User: This site on a Clostridiaceae YlbF family regulator is mostly helical and mixes greasy side chains with charged ones. How can a nanobody cover the former without stranding the latter?

Target: MNIYDKFNELAAELKIHPDVVAFREAALKIQADETKSKMLEDFRKIQIAAYTESMDTGKVTDETTEKMQNFASVIQTNPDINEYLQAEVRFSILFEDMMKIINDAVGVDVIGAGK

Starting nanobody: QVQLQESGGGLVQPGGSLRLSCAASGRTLSDAQVSWFRQAPGKEREFVAVAYFLLDITFYADSVQGRFTVSRDDAKNTVYLQMNSLKPEDTAVYYCAIAPDFGFIGRYRYWGQGTQVTVSA

Structure prediction before any mutation:
């Protein structure tokens, strides 16, 4: 048996998996709209700032908190961004389970599956 | 080191309620993205809820919307999942996890061992 045949079988199943389909469709809607692409990009920058501040000092600054709260209204009034964030969470569960299976099979932690 | 521990599971009759807890050490939950997942025997792990606490936004799976509520106690660094109107279909092992705050969407680096919820007549 050729291991690459198994890789291709896995890829074929992922292509049609409901969580992958939903994530791909949501991502394509964002990519097709420069304004929404910029909104999501800005959100990611705010998330990174919040994480960095929390890890560096133990708390998030008022400036970053305000930016985060302002973006909450963007999420609630933008169905495509809302849909994308929900699809992202569902896909990430599938992806993490797949990575854990592969990492366990290798027997050495090559993908950072945890401490 | 980050550690998560779920608790509060048990056996309950249809229509009953349970409150699950996710206690954390090594990471403050109040500024994190915290998710609940569940897995029934022989099935894929499925999304239940995610709370973006800095945004004050929580998303729920359609199957639990209106029945389940995420809450927290910052002093205890603990997140809760209040489960009401439980159905046999809710039977599963429930897990909490911290999603990465940065960059890559697929990395839930820390989960607990899970807590069993069984809903049966």
């Amino acid at each position: 048996m050729n291991i690459y045949d198994k890789f291709n079988e896995l890829a074929a199943e992922l292509k049609i998996h409901p969580d992958v389909v939903a994530f791909r469709e949501a991502a394509l809607k964002i990519q097709a709209d420069e304004t929404k692409s910029k909104m999501l990009e800005d959100f990611r920058k705010i998330q990174i700032a919040a994480y960095t501040e929390s890890m560096d000092t133990g708390k998030v600054t008022d400036e970053t908190t305000e930016k985060m709260q302002n973006f909450a209204s963007v999420i609630q009034t933008n169905p495509d961004i809302n849909e994308y964030l929900q699809a992202e969470v569902r896909f990430s569960i599938l992806f993490e389970d797949m990575m854990k299976i592969i990492n366990d099979a290798v027997g050495v932690d090559v993908i950072g599956a945890g401490k | 080191q980050v550690q998560l521990q779920e608790s509060g599971g048990g056996l309950v009759q249809p229509g009953g309620s349970l409150r699950l807890s996710c206690a954390a050490s090594g990471r403050t939950l109040s500024d994190a993205q915290v998710s609940w997942f569940r897995q029934a025997p022989g099935k894929e792990r499925e999304f239940v809820a995610v709370a973006y606490f800095l945004l004050d936004i929580t998303f729920y799976a359609d199957s639990v919307q209106g029945r389940f509520t995420v809450s927290r106690d910052d002093a205890k660094n603990t997140v809760y999942l209040q489960m009401n109107s439980l159905k046999p279909e809710d039977t599963a092992v429930y897990y909490c996890a911290i999603a990465p705050d940065f960059g890559f969407i697929g990395r839930y680096r820390y989960w607990g061992q899970g807590t069993q919820v069984t809903v049966s007549a």

Model: It has to match both shape and polarity. All structures and binding effects here are computed from modelled interfaces, not measured. Numbering is sequential along each chain rather than by an antibody scheme, and edits are always on the binder.

User: How would you classify the effect of Gln33Leu + Asp101Pro + Tyr108Trp on binding?

Model: Predicted binding increases. In a shifted pose, CDR1's Leu33 packs against target Val89, which glutamine only grazed. In CDR3, Pro101 brushes target Gln47, and Trp108 rests on target Glu96, adding a backbone hydrogen bond. Better nonpolar coverage may explain it, though no edit is isolated. This candidate becomes the baseline.

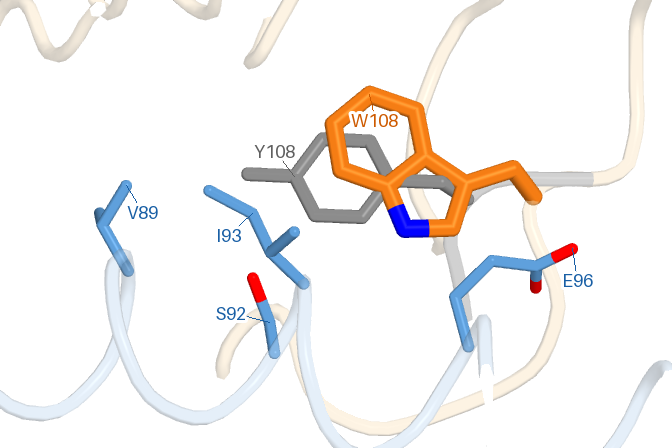
Tyr108Trp, with the old side chain gray, the new one orange, and target Val89, Ser92, Ile93 and Glu96 blue. Each close-up shows one of several predicted models, with close polar atoms joined by dashes; the text counts only contacts that most of the models share.

User: Would Asp31Ser + Ile57Phe + Gly106Glu hurt?

Model: Yes, it's predicted to hurt. Ser31 hydrogen-bonds to target Ser54, but CDR2's Phe57 loses isoleucine's contact with target Val89, and Glu106 finds no steady partner. The pose moves, perhaps because the ring fits less well.

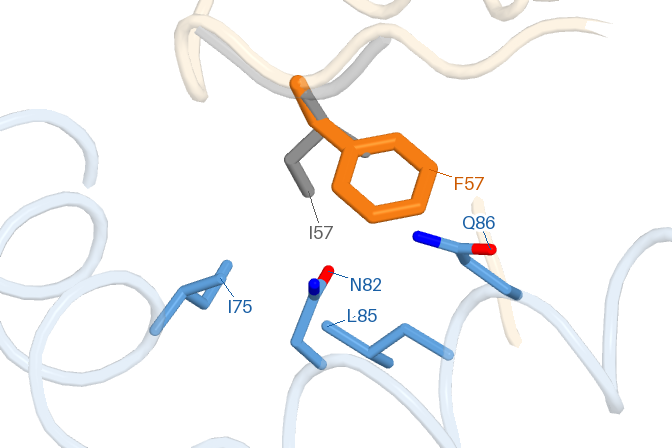
Ile57Phe near target Leu85 and Gln86, with the old binder overlaid on the new pose.

User: Can you tell me whether Leu33Gln + Pro101Asp + Arg109Thr improves affinity?

Model: No, predicted affinity drops. Gln33 loosens from target Val89, Asp101 leaves target Gln47, and Thr109 only skims target Glu96. Trp108 remains, so the two reverted positions probably matter, although Thr109 clouds the comparison.

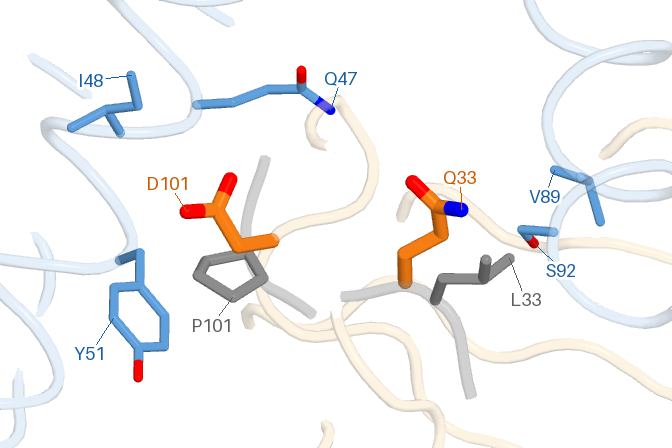
Pro101Asp and Leu33Gln near target Gln47, Tyr51 and Val89.

User: Does Asp31Glu + Arg107Ser + Tyr110Phe improve binding?

Model: No, modelled binding worsens. Glu31 settles against target Val60 and Met68, and Phe110 against target Met55. However, Ser107 gives up arginine's salt bridge to target Glu96 and its packing on target Met99, a plausible cost.

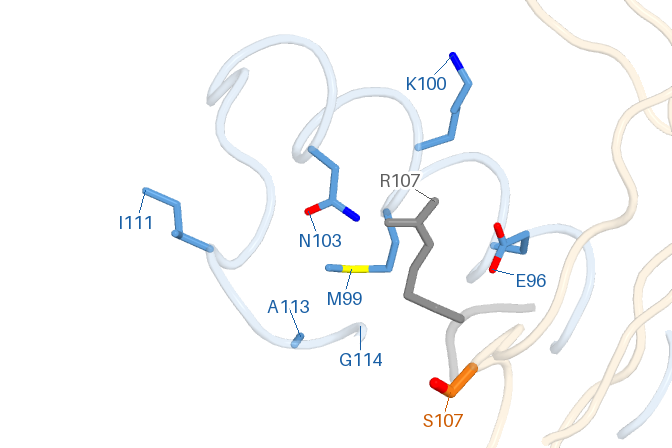
Arg107Ser near target Glu96, Met99 and Lys100.

User: Is binding increased, decreased or unchanged with Leu55Tyr + Phe104Leu?

Model: Essentially unchanged in the prediction, so the baseline stays. CDR2's Tyr55 keeps leucine's contacts, reaches target Phe71 and Ile75, and hydrogen-bonds to the target's Met68 backbone. Binder Leu54 meanwhile loses target Phe43 and Ala72, which may offset that. Leu104 makes no lasting contact.

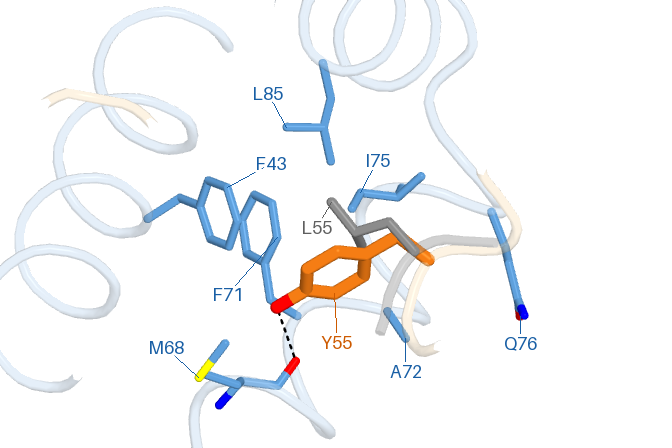
Leu55Tyr among target Phe43, Met68, Phe71, Ala72 and Ile75.

User: Would Tyr52Ile + Gly103Ala + Arg109Tyr weaken the interaction?

Model: Yes, it's predicted to hurt badly. Ile52 cannot make tyrosine's hydrogen bond to target Gln47. Ala103 meets target Tyr51, while Tyr109 contacts little. The pose shifts and binder Leu33 and Val50 both leave target Val89, so the damage seems widespread.

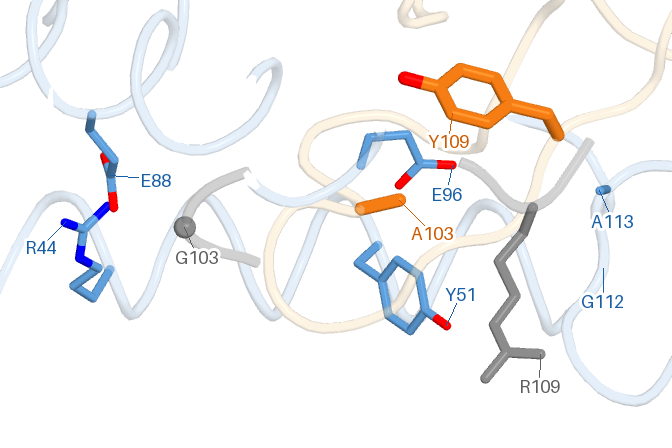
Arg109Tyr and Gly103Ala with target Arg44, Tyr51, Glu88 and Glu96.

User: Is affinity better with Leu55Phe + Gly103Tyr?

Model: No, computed affinity falls. Phe55 trades target Leu85 for Ile75, and Tyr103 lies against target Glu88. Binder Leu54 loses target Phe43 and binder Phe102 loses target Tyr51, suggesting that the rings displace their neighbours.

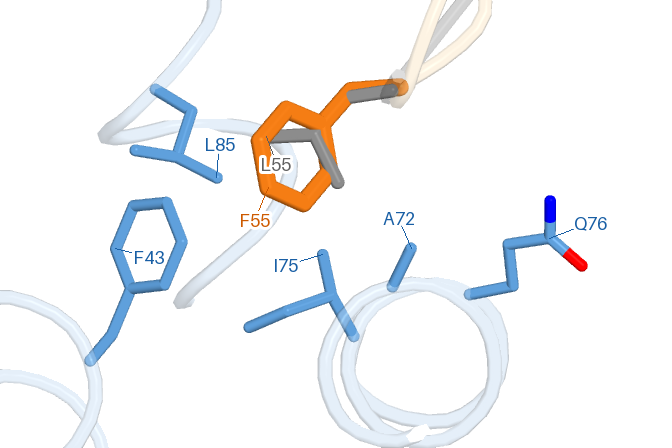
Leu55Phe among target Phe43, Ala72, Ile75 and Leu85.

User: Does Val50Tyr + Ile57Met + Phe102Ile help?

Model: No, predicted binding is worse. Each edit sheds packing: Tyr50 loses target Ile93, Met57 loses target Gln86 and Val89, and Ile102 loses target Ile48. Shape apparently matters as much as greasiness.

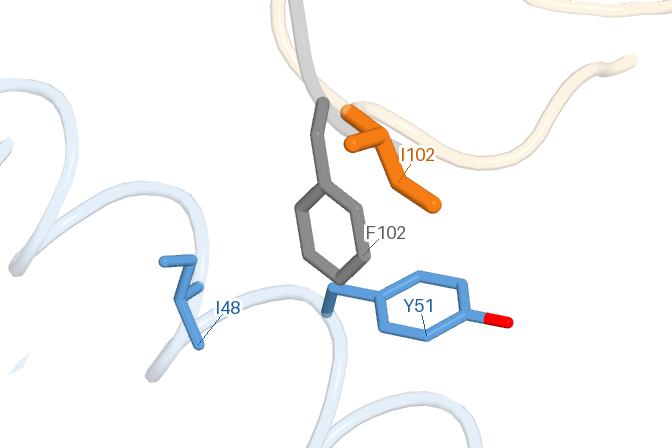
Phe102Ile beside target Ile48 and Tyr51.

User: How would you classify Asp56Glu + Gly103Asn?

Model: Binding decreases in the model. Position 56 grazes target Gln76 either way, and Asn103 loses glycine's faint touch on target Glu88. These contacts explain little, though CDR3 may need glycine's backbone freedom.

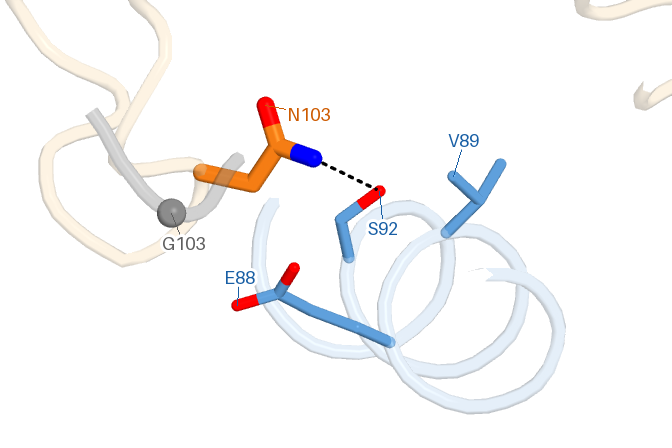
Gly103Asn near target Glu88, Val89 and Ser92, with the old binder overlaid on the new pose.

User: Would Gly26Pro + Arg27Ala hurt?

Model: No, it's predicted to help. Pro26 packs against target Gly58, although Ala27 surrenders arginine's contact with target Tyr51. Elsewhere, binder Asp31 meets target Ala50, and binder Leu55 gains a backbone hydrogen bond with target Gln76. Proline may stiffen CDR1 in a useful shape. This is the new baseline.

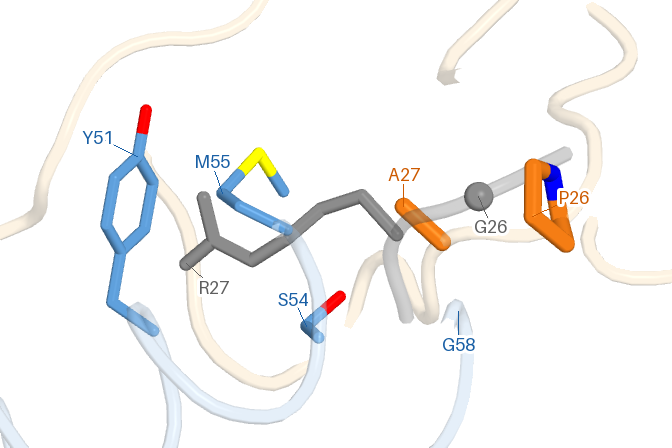
Arg27Ala and Gly26Pro near target Tyr51, Ser54, Met55 and Gly58.

User: Can you say whether Pro100Ala + Gly103Tyr + Ile105Val raises affinity?

Model: No, predicted affinity drops. Val105 gains packing on target Phe23, Phe91 and Phe95. But Ala100 loses target Tyr51, and Tyr103 forfeits the backbone hydrogen bond that glycine makes to target Glu88 in this baseline. Those losses may dominate.

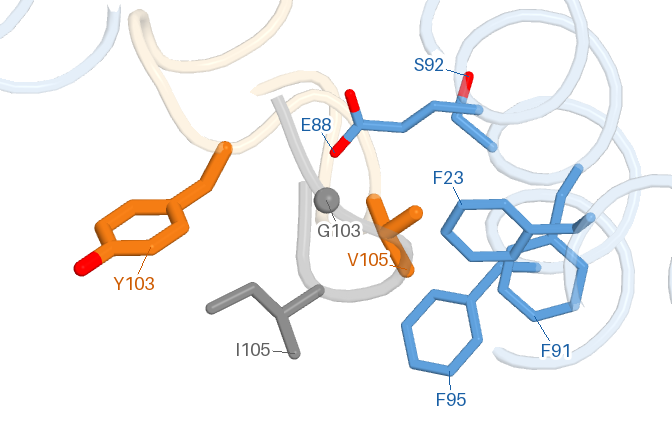
Ile105Val and Gly103Tyr with target Phe23, Glu88, Phe91 and Phe95, the old binder overlaid on the new pose.

User: Does Leu33Tyr + Pro100Ile improve binding?

Model: No, it's computed to be worse. Tyr33 keeps target Val89 and adds a hydrogen bond to target Glu88, while Ile100 still touches target Tyr51. Yet binder Phe102 loses target Arg44 and binder Phe104 loses target Phe91, hinting at a disturbed CDR3.

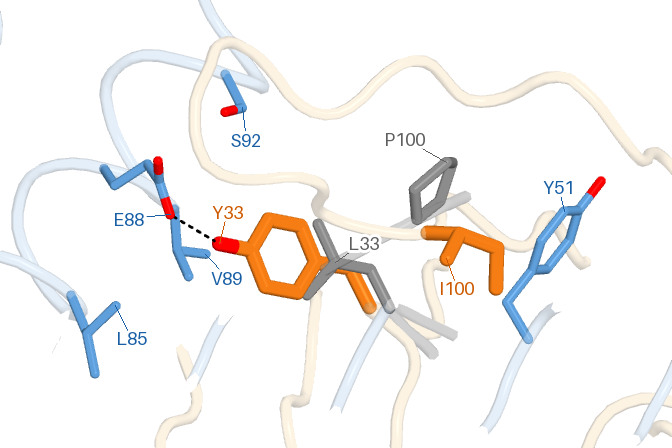
Leu33Tyr and Pro100Ile near target Tyr51, Glu88 and Val89.

User: Which way does Asp31Trp + Phe59Lys move binding?

Model: Sharply down, by prediction. Trp31 spreads from target Ala50 onto Ser54, Val60, Thr65 and Met68. Lys59 forms a salt bridge with target Asp19 but abandons target Gln86 and Val89, and binder Pro26 leaves target Gly58. Either the lost ring or tryptophan's bulk could be responsible.

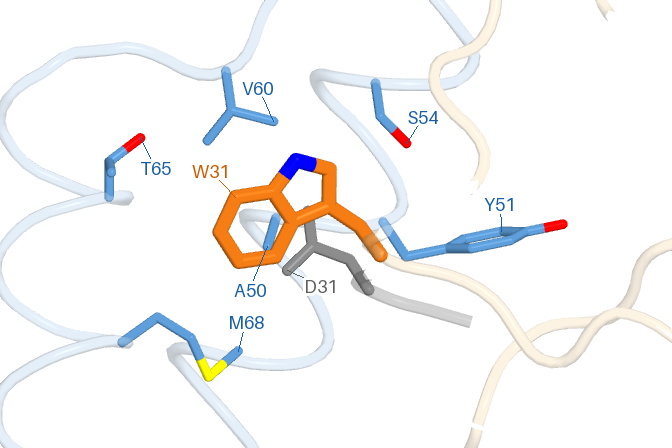
Asp31Trp among target Ala50, Ser54, Val60, Thr65 and Met68.

User: Would Asp31Asn + Tyr52Ser + Gly103Met do harm?

Model: Yes, it's expected to. Asn31 moves from target Ala50 to Met68, Ser52 loses the hydrogen bond to target Gln47, and Met103 replaces the backbone bond to target Glu88 with packing. Losing both polar anchors is a plausible cause.

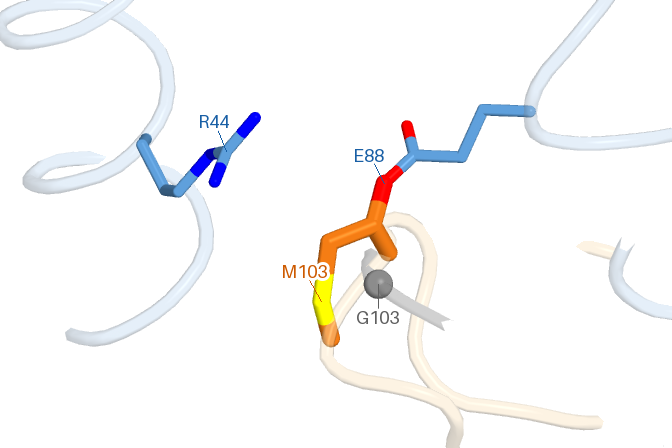
Gly103Met near target Arg44 and Glu88.

User: Does affinity rise with Leu54Asp + Leu55Ile + Trp108Phe?

Model: No, predicted affinity falls steeply, and the model cannot place the binder reliably. In the baseline, both leucines cover target Phe43 and Ala72, and Trp108 lies across target Ser92, Ile93 and Glu96. Aspartate on that greasy patch is probably costly, but the new contacts are unknown.

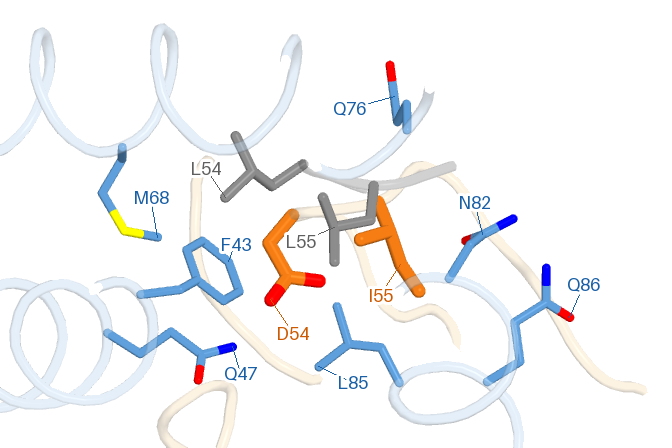
Leu55Ile and Leu54Asp overlaid on the earlier pose, near target Phe43, Met68 and Leu85.

User: Does Leu55Tyr + Pro101His improve binding?

Model: No, modelled binding worsens. Tyr55 again bonds to the target's Met68 backbone but loses the bond with target Gln76. His101 hydrogen-bonds to the target's Gln47 backbone, while binder Tyr52 loses that residue and binder Leu54 loses target Phe43. In this shifted pose, new contacts seem to displace established ones.

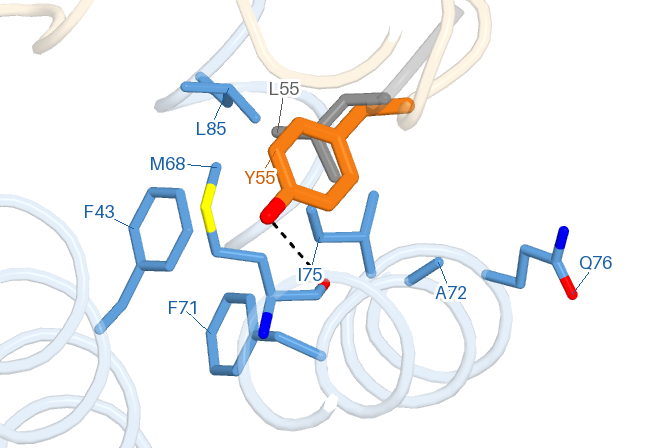
Leu55Tyr among target Phe43, Met68, Ala72, Ile75 and Gln76.

User: Which design comes out best, and what does this target want?

Model: The best carries Gly26Pro + Arg27Ala + Gln33Leu + Asp101Pro + Tyr108Trp. It is predicted to bind better than the start, with moderate confidence in its interface.

Final nanobody: QVQLQESGGGLVQPGGSLRLSCAASPATLSDALVSWFRQAPGKEREFVAVAYFLLDITFYADSVQGRFTVSRDDAKNTVYLQMNSLKPEDTAVYYCAIAPPFGFIGRWRYWGQGTQVTVSA

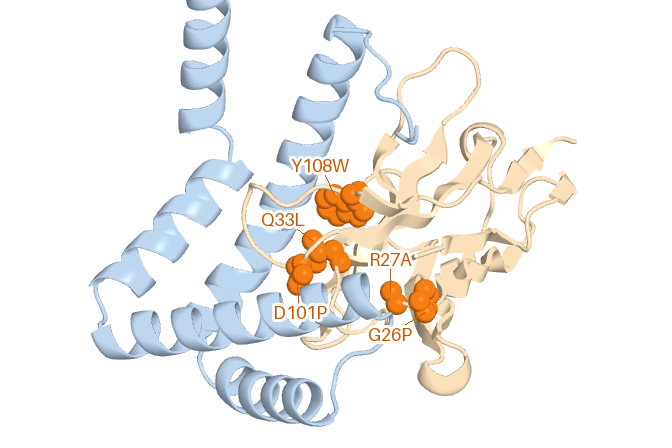
The final complex, target pale blue and binder pale orange, with side chains that differ from the start as orange spheres.

Model: Every candidate combines edits, so preferences at single positions are inferences. The predictions favor leucines at binder positions 54 and 55 over target Phe43 and Ala72, with nonpolar Leu33, Val50, Ile57 and Phe59 around target Val89. In CDR3, they favor Pro100, Pro101 and aromatic Phe102 along the target's Gln47 to Tyr51 stretch, and Trp108 across target Ile93 and Glu96. In CDR1, they favor compact Pro26 and Ala27 near target Gly58.

For polar partners, they favor binder Tyr52 for target Gln47, the Gly103 backbone for target Glu88, and an arginine near target Glu96, which framework Arg45 supplies in the final model. They argue against charge at binder positions 54 and 59, any side chain at 103, and extra bulk that gains contacts at its neighbours' expense.